Designing a Minibinder for a Methanobacterium Histidine Kinase Domain

A glutamate stands out on the largely helical surface considered here, a negative charge in a site rich in leucines and aromatic rings. It belongs to the target, a histidine kinase domain-containing protein from Methanobacterium. All structures and binding outcomes below come from computation rather than measurement.

Target sequence: MAMIYEKLYQSPDLTHLNIKSYVESFVSNLFFLYGVETGTIQTQIEVSDIEMGIDTAIPLGLIINELVTNSLKYAFPEGAKEKKLKISLTKNGELFKLEIADNGVGILESELENPKTLGLQLVKNLVNQLNGTMNINVDNGTMVEVLFEELKYKKRI

Starting binder sequence: NNEVKEVLNIHEFGLIEYIKKYREELKNADEDDKEKIKELKDILDVLDKHYERVIKYKEKLKKQ

Predicted structure:
Amino acid sequence: MAMIYEKLYQSPDLTHLNIKSYVESFVSNLFFLYGVETGTIQTQIEVSDIEMGIDTAIPLGLIINELVTNSLKYAFPEGAKEKKLKISLTKNGELFKLEIADNGVGILESELENPKTLGLQLVKNLVNQLNGTMNINVDNGTMVEVLFEELKYKKRI
Amino acid sequence: NNEVKEVLNIHEFGLIEYIKKYREELKNADEDDKEKIKELKDILDVLDKHYERVIKYKEKLKKQ
């Protein structure tokens, strides 16, 4: 614990993370953790060249973790073909838009009403901390849109 | 390699910080607010599972 804390504080770019590199590495780690064989899911990552502070990047990473994990666990039943996953992060003014989309079976309405089974309670909490909103669209798969702003050192509020 | 380890370290740090945050919220929650208590416990359960996954992966990397 102390060693990780020291590494984060010794990093010269703690306040200006290149978010494209962070997201790409993070998604690669998730695929490795879930044992996703290379090439079995067609993955498109479209992240603008944006800098972001660690206080925003950490909750963003946790949100991405839950949403990508949901696609990996639930979107593609055994025998599914041409599996696709898209992660997009763009900035317009001070507003960031995260989109995570799969072409799987789609989230059932009953699943939306029980957020524990999909980690959505944590996601909703994190989105609220970012002063953001979340929208879920089910049309030939699931698309989750999160709109948020960068935290300006108010993570405890 | 080094980028993988750096991202895992950042993610582990975030998990520890958020687990501490929600444990403190649970400790301070109104005992009559049963929906909030359930919500916090469910969030902590999710975070604890993610933390265990990250630790197991880091252990695999050390054995190589």
């Amino acid at each position: 614990m102390a060693m990780i804390y020291e590494k984060l504080y010794q990093s010269p770019d703690l306040t200006h993370l290149n978010i494209k590199s962070y997201v790409e590495s993070f998604v690669s780690n998730l695929f490795f953790l879930y044992g996703v064989e290379t090439g079995t899911i067609q993955t498109q990552i479209e992240v603008s060249d944006i800098e972001m502070g660690i206080d925003t990047a950490i909750p963003l990473g946790l949100i991405i973790n839950e949403l990508v994990t949901n696609s990996l666990k639930y979107a593609f039943p055994e025998g599914a073909k041409e599996k696709k996953l898209k992660i997009s992060l763009t900035k317009n003014g001070e507003l960031f838009k995260l989109e995570i989309a799969d072409n799987g079976v789609g989230i059932l309405e009953s699943e939306l009403e029980n957020p524990k089974t999909l980690g959505l309670q944590l996601v909703k909490n994190l989105v609220n901390q970012l002063n953001g909103t979340m929208n879920i669209n089910v049309d030939n798969g699931t698309m989750v849109e999160v709109l948020f702003e960068e935290l300006k050192y108010k993570k405890r509020i | 390699n080094n980028e993988v380890k750096e991202v895992l370290n950042i993610h582990e740090f975030g998990l520890i910080e958020y687990i501490k945050k929600y444990r403190e919220e649970l400790k301070n929650a109104d005992e009559d607010d049963k929906e909030k208590i359930k919500e916090l416990k469910d969030i902590l359960d999710v975070l604890d599972k993610h933390y265990e996954r990250v630790i197991k992966y880091k252990e695999k990397l050390k054995k190589q």

The binder has 64 residues and meets the target with two helices. Changes are always to the binder, and each design is compared with the baseline, the best design up to that point.

Under Asn9→Gly and Tyr18→Asp, both in the first helix, predicted affinity falls sharply. Asn9 only grazes the target, but Tyr18 rests against target Ile58, Leu62, Leu126 and Gln129 and hydrogen-bonds to Gln129. The new design has no reliable pose. A short, charged aspartate probably suits that greasy patch poorly, though glycine may also weaken the helix.

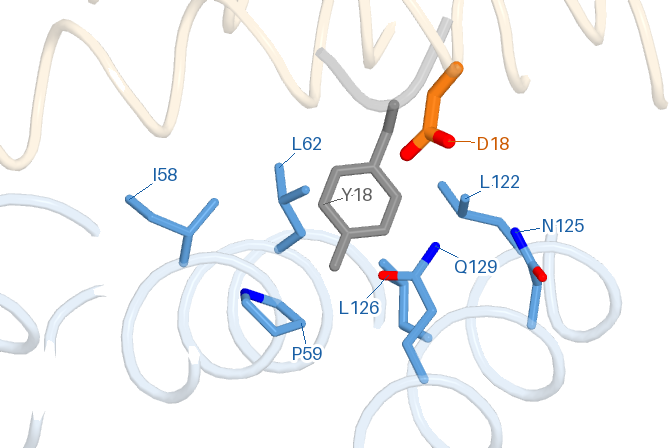
Tyr18→Asp near target Ile58, Leu62, Leu126 and Gln129, with the old side chain gray, the new one orange and target residues blue. The close-ups each come from a single predicted structure, whose polar contacts are dashed; the discussion ignores those that don't recur across predictions.

Following His50→Gln in the second helix, the modelled complex shows severely impaired binding. The histidine lies against target Asn65 and Glu66 and hydrogen-bonds to both, whereas the glutamine design cannot be placed with confidence. Glutamine can form hydrogen bonds too, so the ring's shape may matter as much as its polarity.

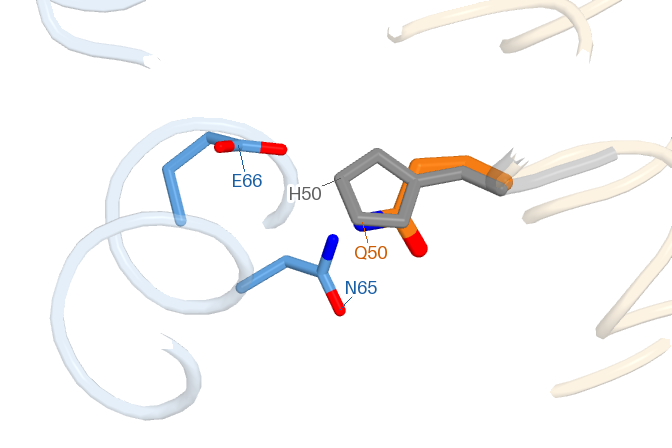
His50→Gln, overlaid on the earlier pose, beside target Asn65 and Glu66.

Per the model, binding after Leu47→Asn moves steeply downward. This second-helix leucine touches target Leu122, and without it no dependable pose emerges. A polar amide is likely a poor partner for a hydrocarbon side chain.

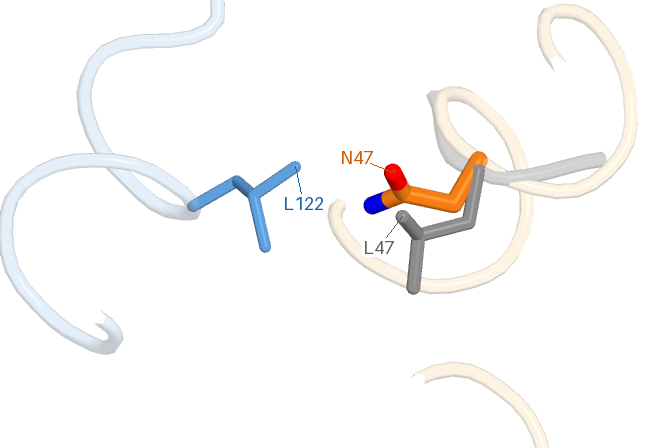
Leu47→Asn, overlaid on the earlier pose, beside target Leu122.

The verdict on Ile10→Leu is that predicted binding is essentially unaffected. In the first helix, isoleucine contacts target Leu8, while leucine meets target Leu17, Tyr22 and Ile54. One set of hydrophobic contacts seems to replace another, and the baseline keeps isoleucine.

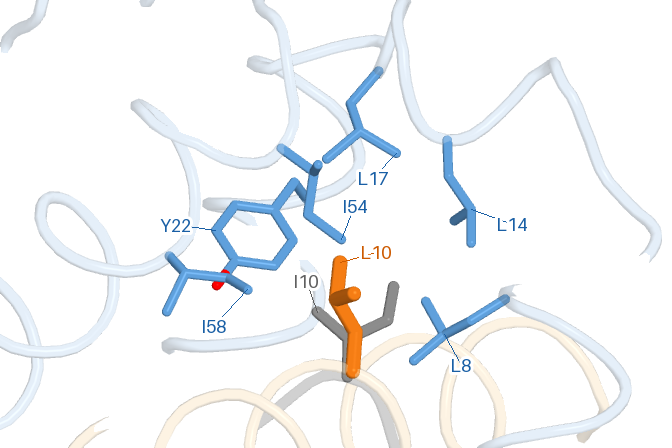
Ile10→Leu among target Leu8, Leu17, Tyr22 and Ile54.

Under Asn9→Asp and Tyr22→Gly, computed affinity drops a long way. Asn9 is peripheral, but the binder's Tyr22, in the first helix, covers target Leu122 and Asn125 and hydrogen-bonds to the latter. No convincing pose remains. Removing the ring is the likelier cause, although the pair cannot be separated.

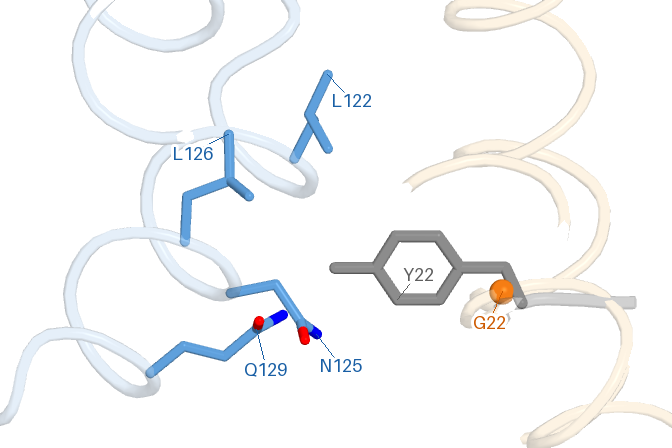
Tyr22→Gly, overlaid on the earlier pose, near target Leu122 and Asn125.

Following Tyr22→Glu alone, predicted binding is greatly impaired, again with no trustworthy pose. Glutamate could accept a hydrogen bond from target Asn125, but it brings charge toward Leu122. Both replacements suggest that this position needs the tyrosine's broad, uncharged surface.

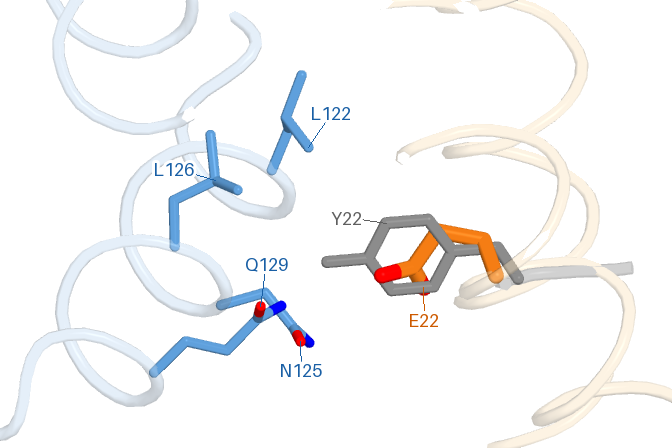
Tyr22→Glu, overlaid on the earlier pose, near target Leu122 and Asn125.

Modelled binding after Asp45→Glu and Val46→Thr, both in the second helix, moves upward. Neither acid at position 45 makes a stable target contact here. Valine brushes target Glu66 and Leu122, and threonine also brushes Gly119, while binder His11 loses contact with target Leu62. Threonine's hydroxyl may suit this partly polar spot, and glutamate favors helices more than aspartate does, but the contacts do not settle the cause. Both changes enter the baseline.

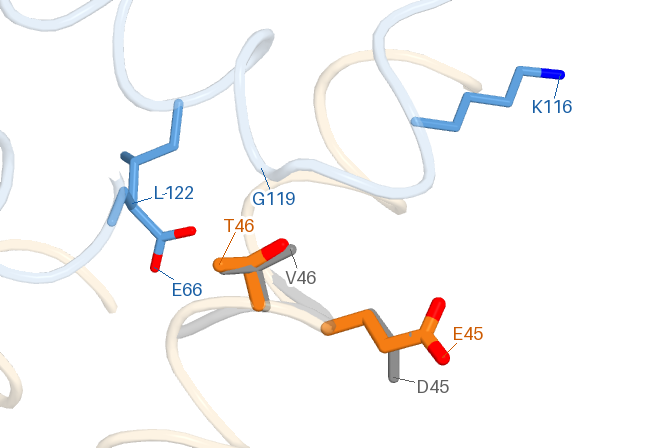
Val46→Thr and Asp45→Glu near target Glu66, Lys116, Gly119 and Leu122.

The result for Glu6→Leu is improved predicted binding. This first-helix glutamate has no lasting target contact, whereas leucine lightly touches target Leu8. Binder Ile10 gains contact with target Ile54 and Ile58, and binder Tyr22 loses target Leu122. The benefit may come from a slight reseating of the helix. Leu6 is carried forward.

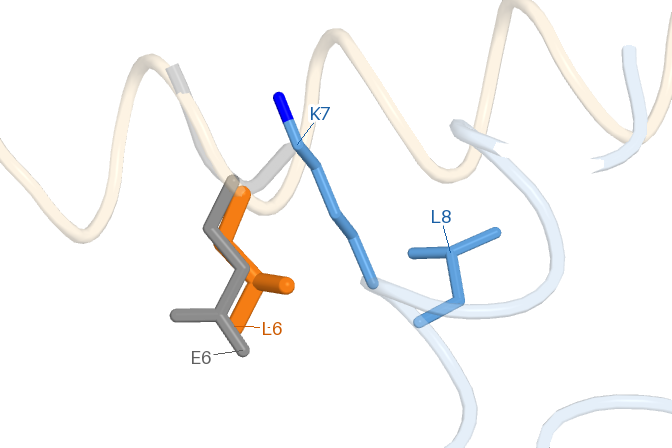
Glu6→Leu beside target Lys7 and Leu8.

Under Val4→Gln and Phe13→Tyr in the first helix, predicted affinity goes up. Valine scarcely reaches target Asn29, but glutamine lies against Ser25, hydrogen-bonds to Ser28 and forms a backbone hydrogen bond with Asn29. Phenylalanine contacts target Tyr5, Leu8 and Ile58, of which tyrosine retains only Ile58. Binder Thr46 and Val54 also settle against target Leu122 and Leu33, respectively. An amide fitting a polar patch is a plausible explanation, but neither change is tested alone. Both join the baseline.

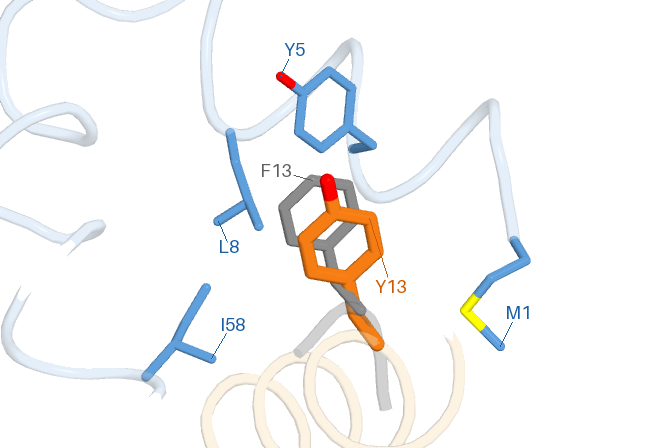
Phe13→Tyr near target Tyr5, Leu8 and Ile58.

Following Ile10→Leu and Arg53→Met, modelled binding is much poorer. Leucine rests on target Ile58, which isoleucine only skims. In the second helix, arginine lies along target Leu33 and Tyr34, hydrogen-bonding to the Leu33 backbone and to Tyr34; methionine keeps only the nonpolar contact with Leu33. Since Ile10→Leu is neutral on an earlier baseline, suspicion falls on the lost arginine.

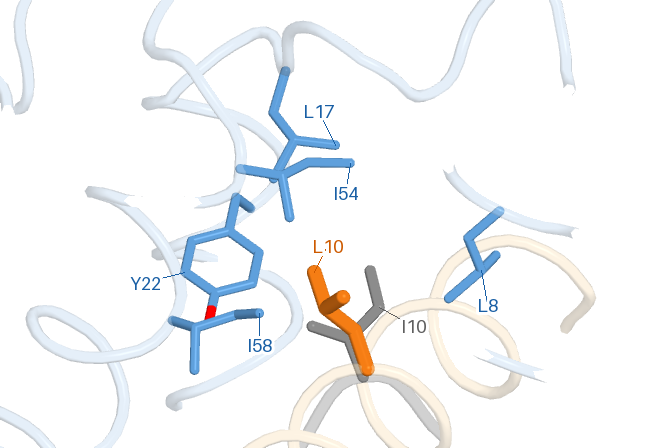
Ile10→Leu among target Leu17, Tyr22 and Ile58.

Per the model, binding after His11→Val and Tyr13→Leu moves far downward. In the baseline's first helix, His11 touches target Phe26 and hydrogen-bonds to Asn65, while Tyr13 contacts Ile58. The new design has no credible pose. Two rings and a hydrogen-bonding partner disappear together, so either change could be responsible.

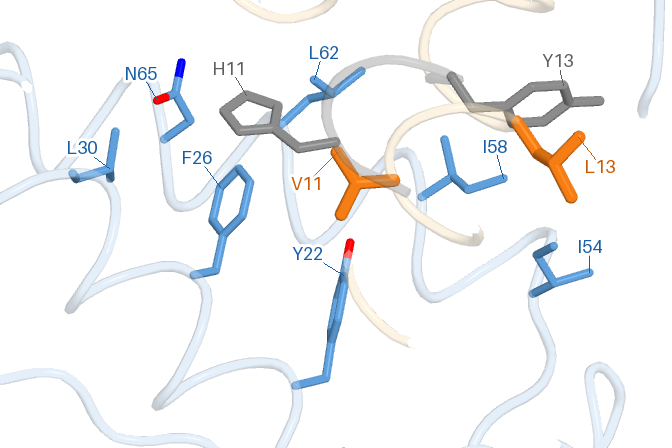
His11→Val and Tyr13→Leu near target Phe26, Ile58 and Asn65.

For His11→Leu with Tyr57→Asn, the prediction is much weaker binding. Leucine contacts target Phe26 and Leu62 but cannot hydrogen-bond to Asn65. Tyr57, in the second helix, covers target Phe32 and Leu33; asparagine keeps Leu33 and bonds to the Asn29 backbone but leaves Phe32. Binder Arg53 also loses its bond to the target's Leu33 backbone. The new contacts apparently do not repay these losses.

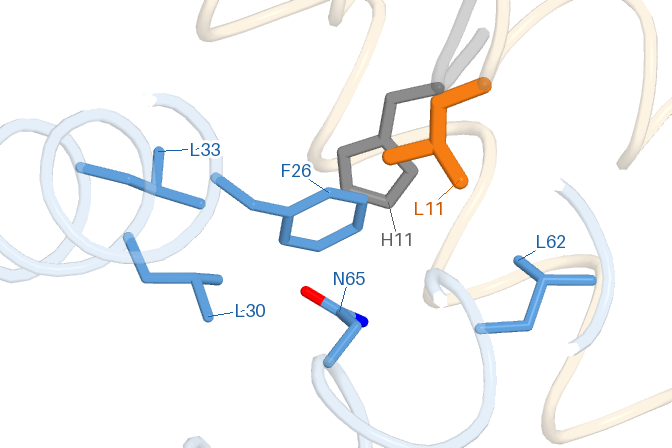
His11→Leu near target Phe26, Leu62 and Asn65.

Under His11→Leu alone, computed affinity falls heavily. No reliable pose is found, so this change is sufficient for a large loss. Valine and leucine both offer hydrophobic surface to target Phe26 but no polar group to Asn65, which suggests that histidine serves by satisfying both neighbors.

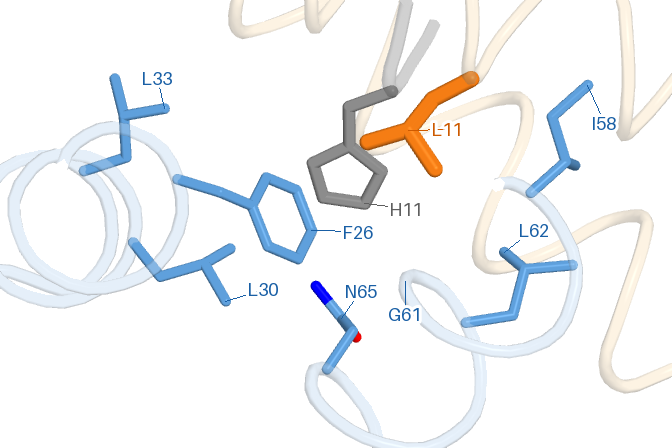
His11→Leu near target Phe26, Leu30, Leu62 and Asn65.

Following Glu12→Arg and Tyr18→Phe, predicted binding is badly impaired, and the pose becomes uncertain. Glu12, in the first helix, has no stable target contact in the baseline. Phenylalanine preserves the ring of Tyr18 but lacks the hydroxyl for bonding to target Gln129. That bond may be important, though the charge reversal at position 12 could also contribute.

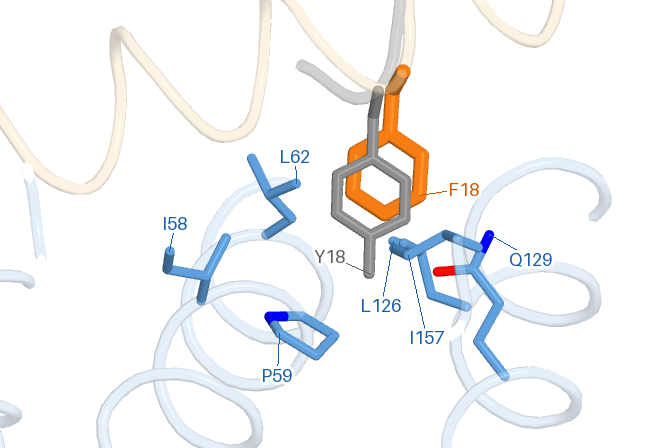
Tyr18→Phe among target Ile58, Leu62, Leu126 and Gln129.

Modelled binding after Glu3→Arg and Glu12→Ile moves downward. Near the start of the first helix, arginine keeps the glutamate's hydrogen bond to target Ser21 and adds contact with Ser25, while position 12 still makes no steady contact. Elsewhere some packing is gained, but binder His11 and Arg53 lose their bonds to target Asn65 and the Leu33 backbone. Those distant losses may outweigh the local gain.

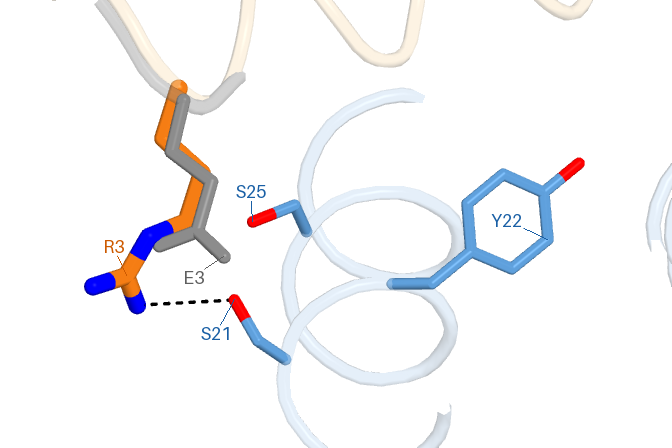
Glu3→Arg beside target Ser21, Tyr22 and Ser25.

The outcome of Glu39→Met is far poorer predicted binding, with no dependable pose. This second-helix glutamate only brushes target Gln121 and Asn125 in the baseline, although it hydrogen-bonds to Asn125 in the starting design. Its polar surroundings may disfavor methionine, but such light contacts do not explain so large a loss.

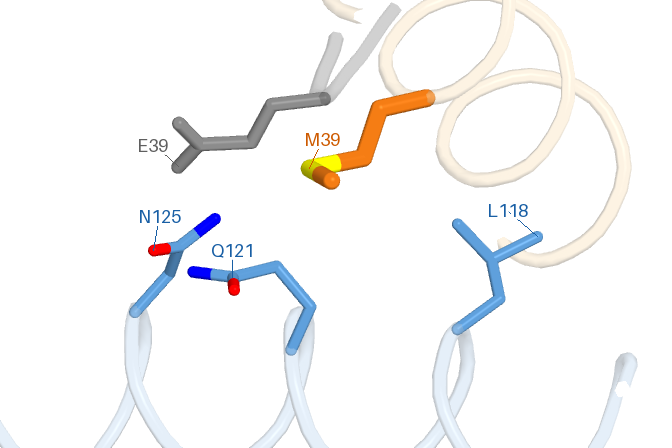
Glu39→Met near target Leu118, Gln121 and Asn125.

Under Arg53→Met alone, predicted affinity goes down sharply. Methionine still lies against target Leu33 and Tyr34, but both of arginine's hydrogen bonds are gone, and binder Val54 loses contact with Leu33. Packing alone appears insufficient here, and this change could account for the earlier loss alongside Ile10→Leu.

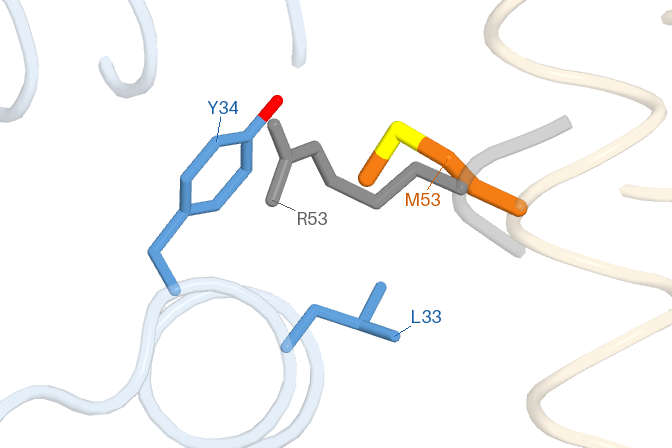
Arg53→Met beside target Leu33 and Tyr34.

The best design overall carries Val4→Gln, Glu6→Leu, Phe13→Tyr, Asp45→Glu and Val46→Thr. It is predicted to bind far better than the starting design, with a confidently modelled interface in which binder Glu45 now joins Asp42 in forming salt bridges to target Lys116.

Final binder sequence: NNEQKLVLNIHEYGLIEYIKKYREELKNADEDDKEKIKELKDILETLDKHYERVIKYKEKLKKQ

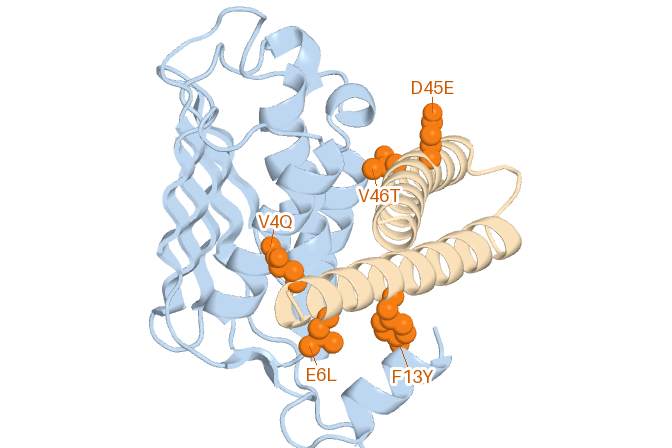
The final complex, with the target pale blue, the binder pale orange and the changed side chains as orange spheres.

For this target, the predictions favor side chains that pack and hydrogen-bond at once. On the binder, these are His11 against target Phe26 and Asn65, Tyr22 against Asn125, His50 against Asn65 and Glu66, and Arg53 against Leu33 and Tyr34. Tyr18, which spans target Leu62, Leu126 and Gln129, and Tyr57, over Phe32, probably belong in the core interface too, though each is changed only in pairs. The predictions also favor hydrophobic Leu47 facing target Leu122 and retaining Glu39.

The predicted gains come from positions that start with little or no target contact: leucine at 6, and the pairs Gln4 with Tyr13 and Glu45 with Thr46. Position 10 accepts either isoleucine or leucine on the starting design. The changes to avoid, by these predictions, are trading the interface rings for small or charged residues, placing a polar group at position 47, and substituting purely hydrophobic side chains where the target offers a hydrogen bond.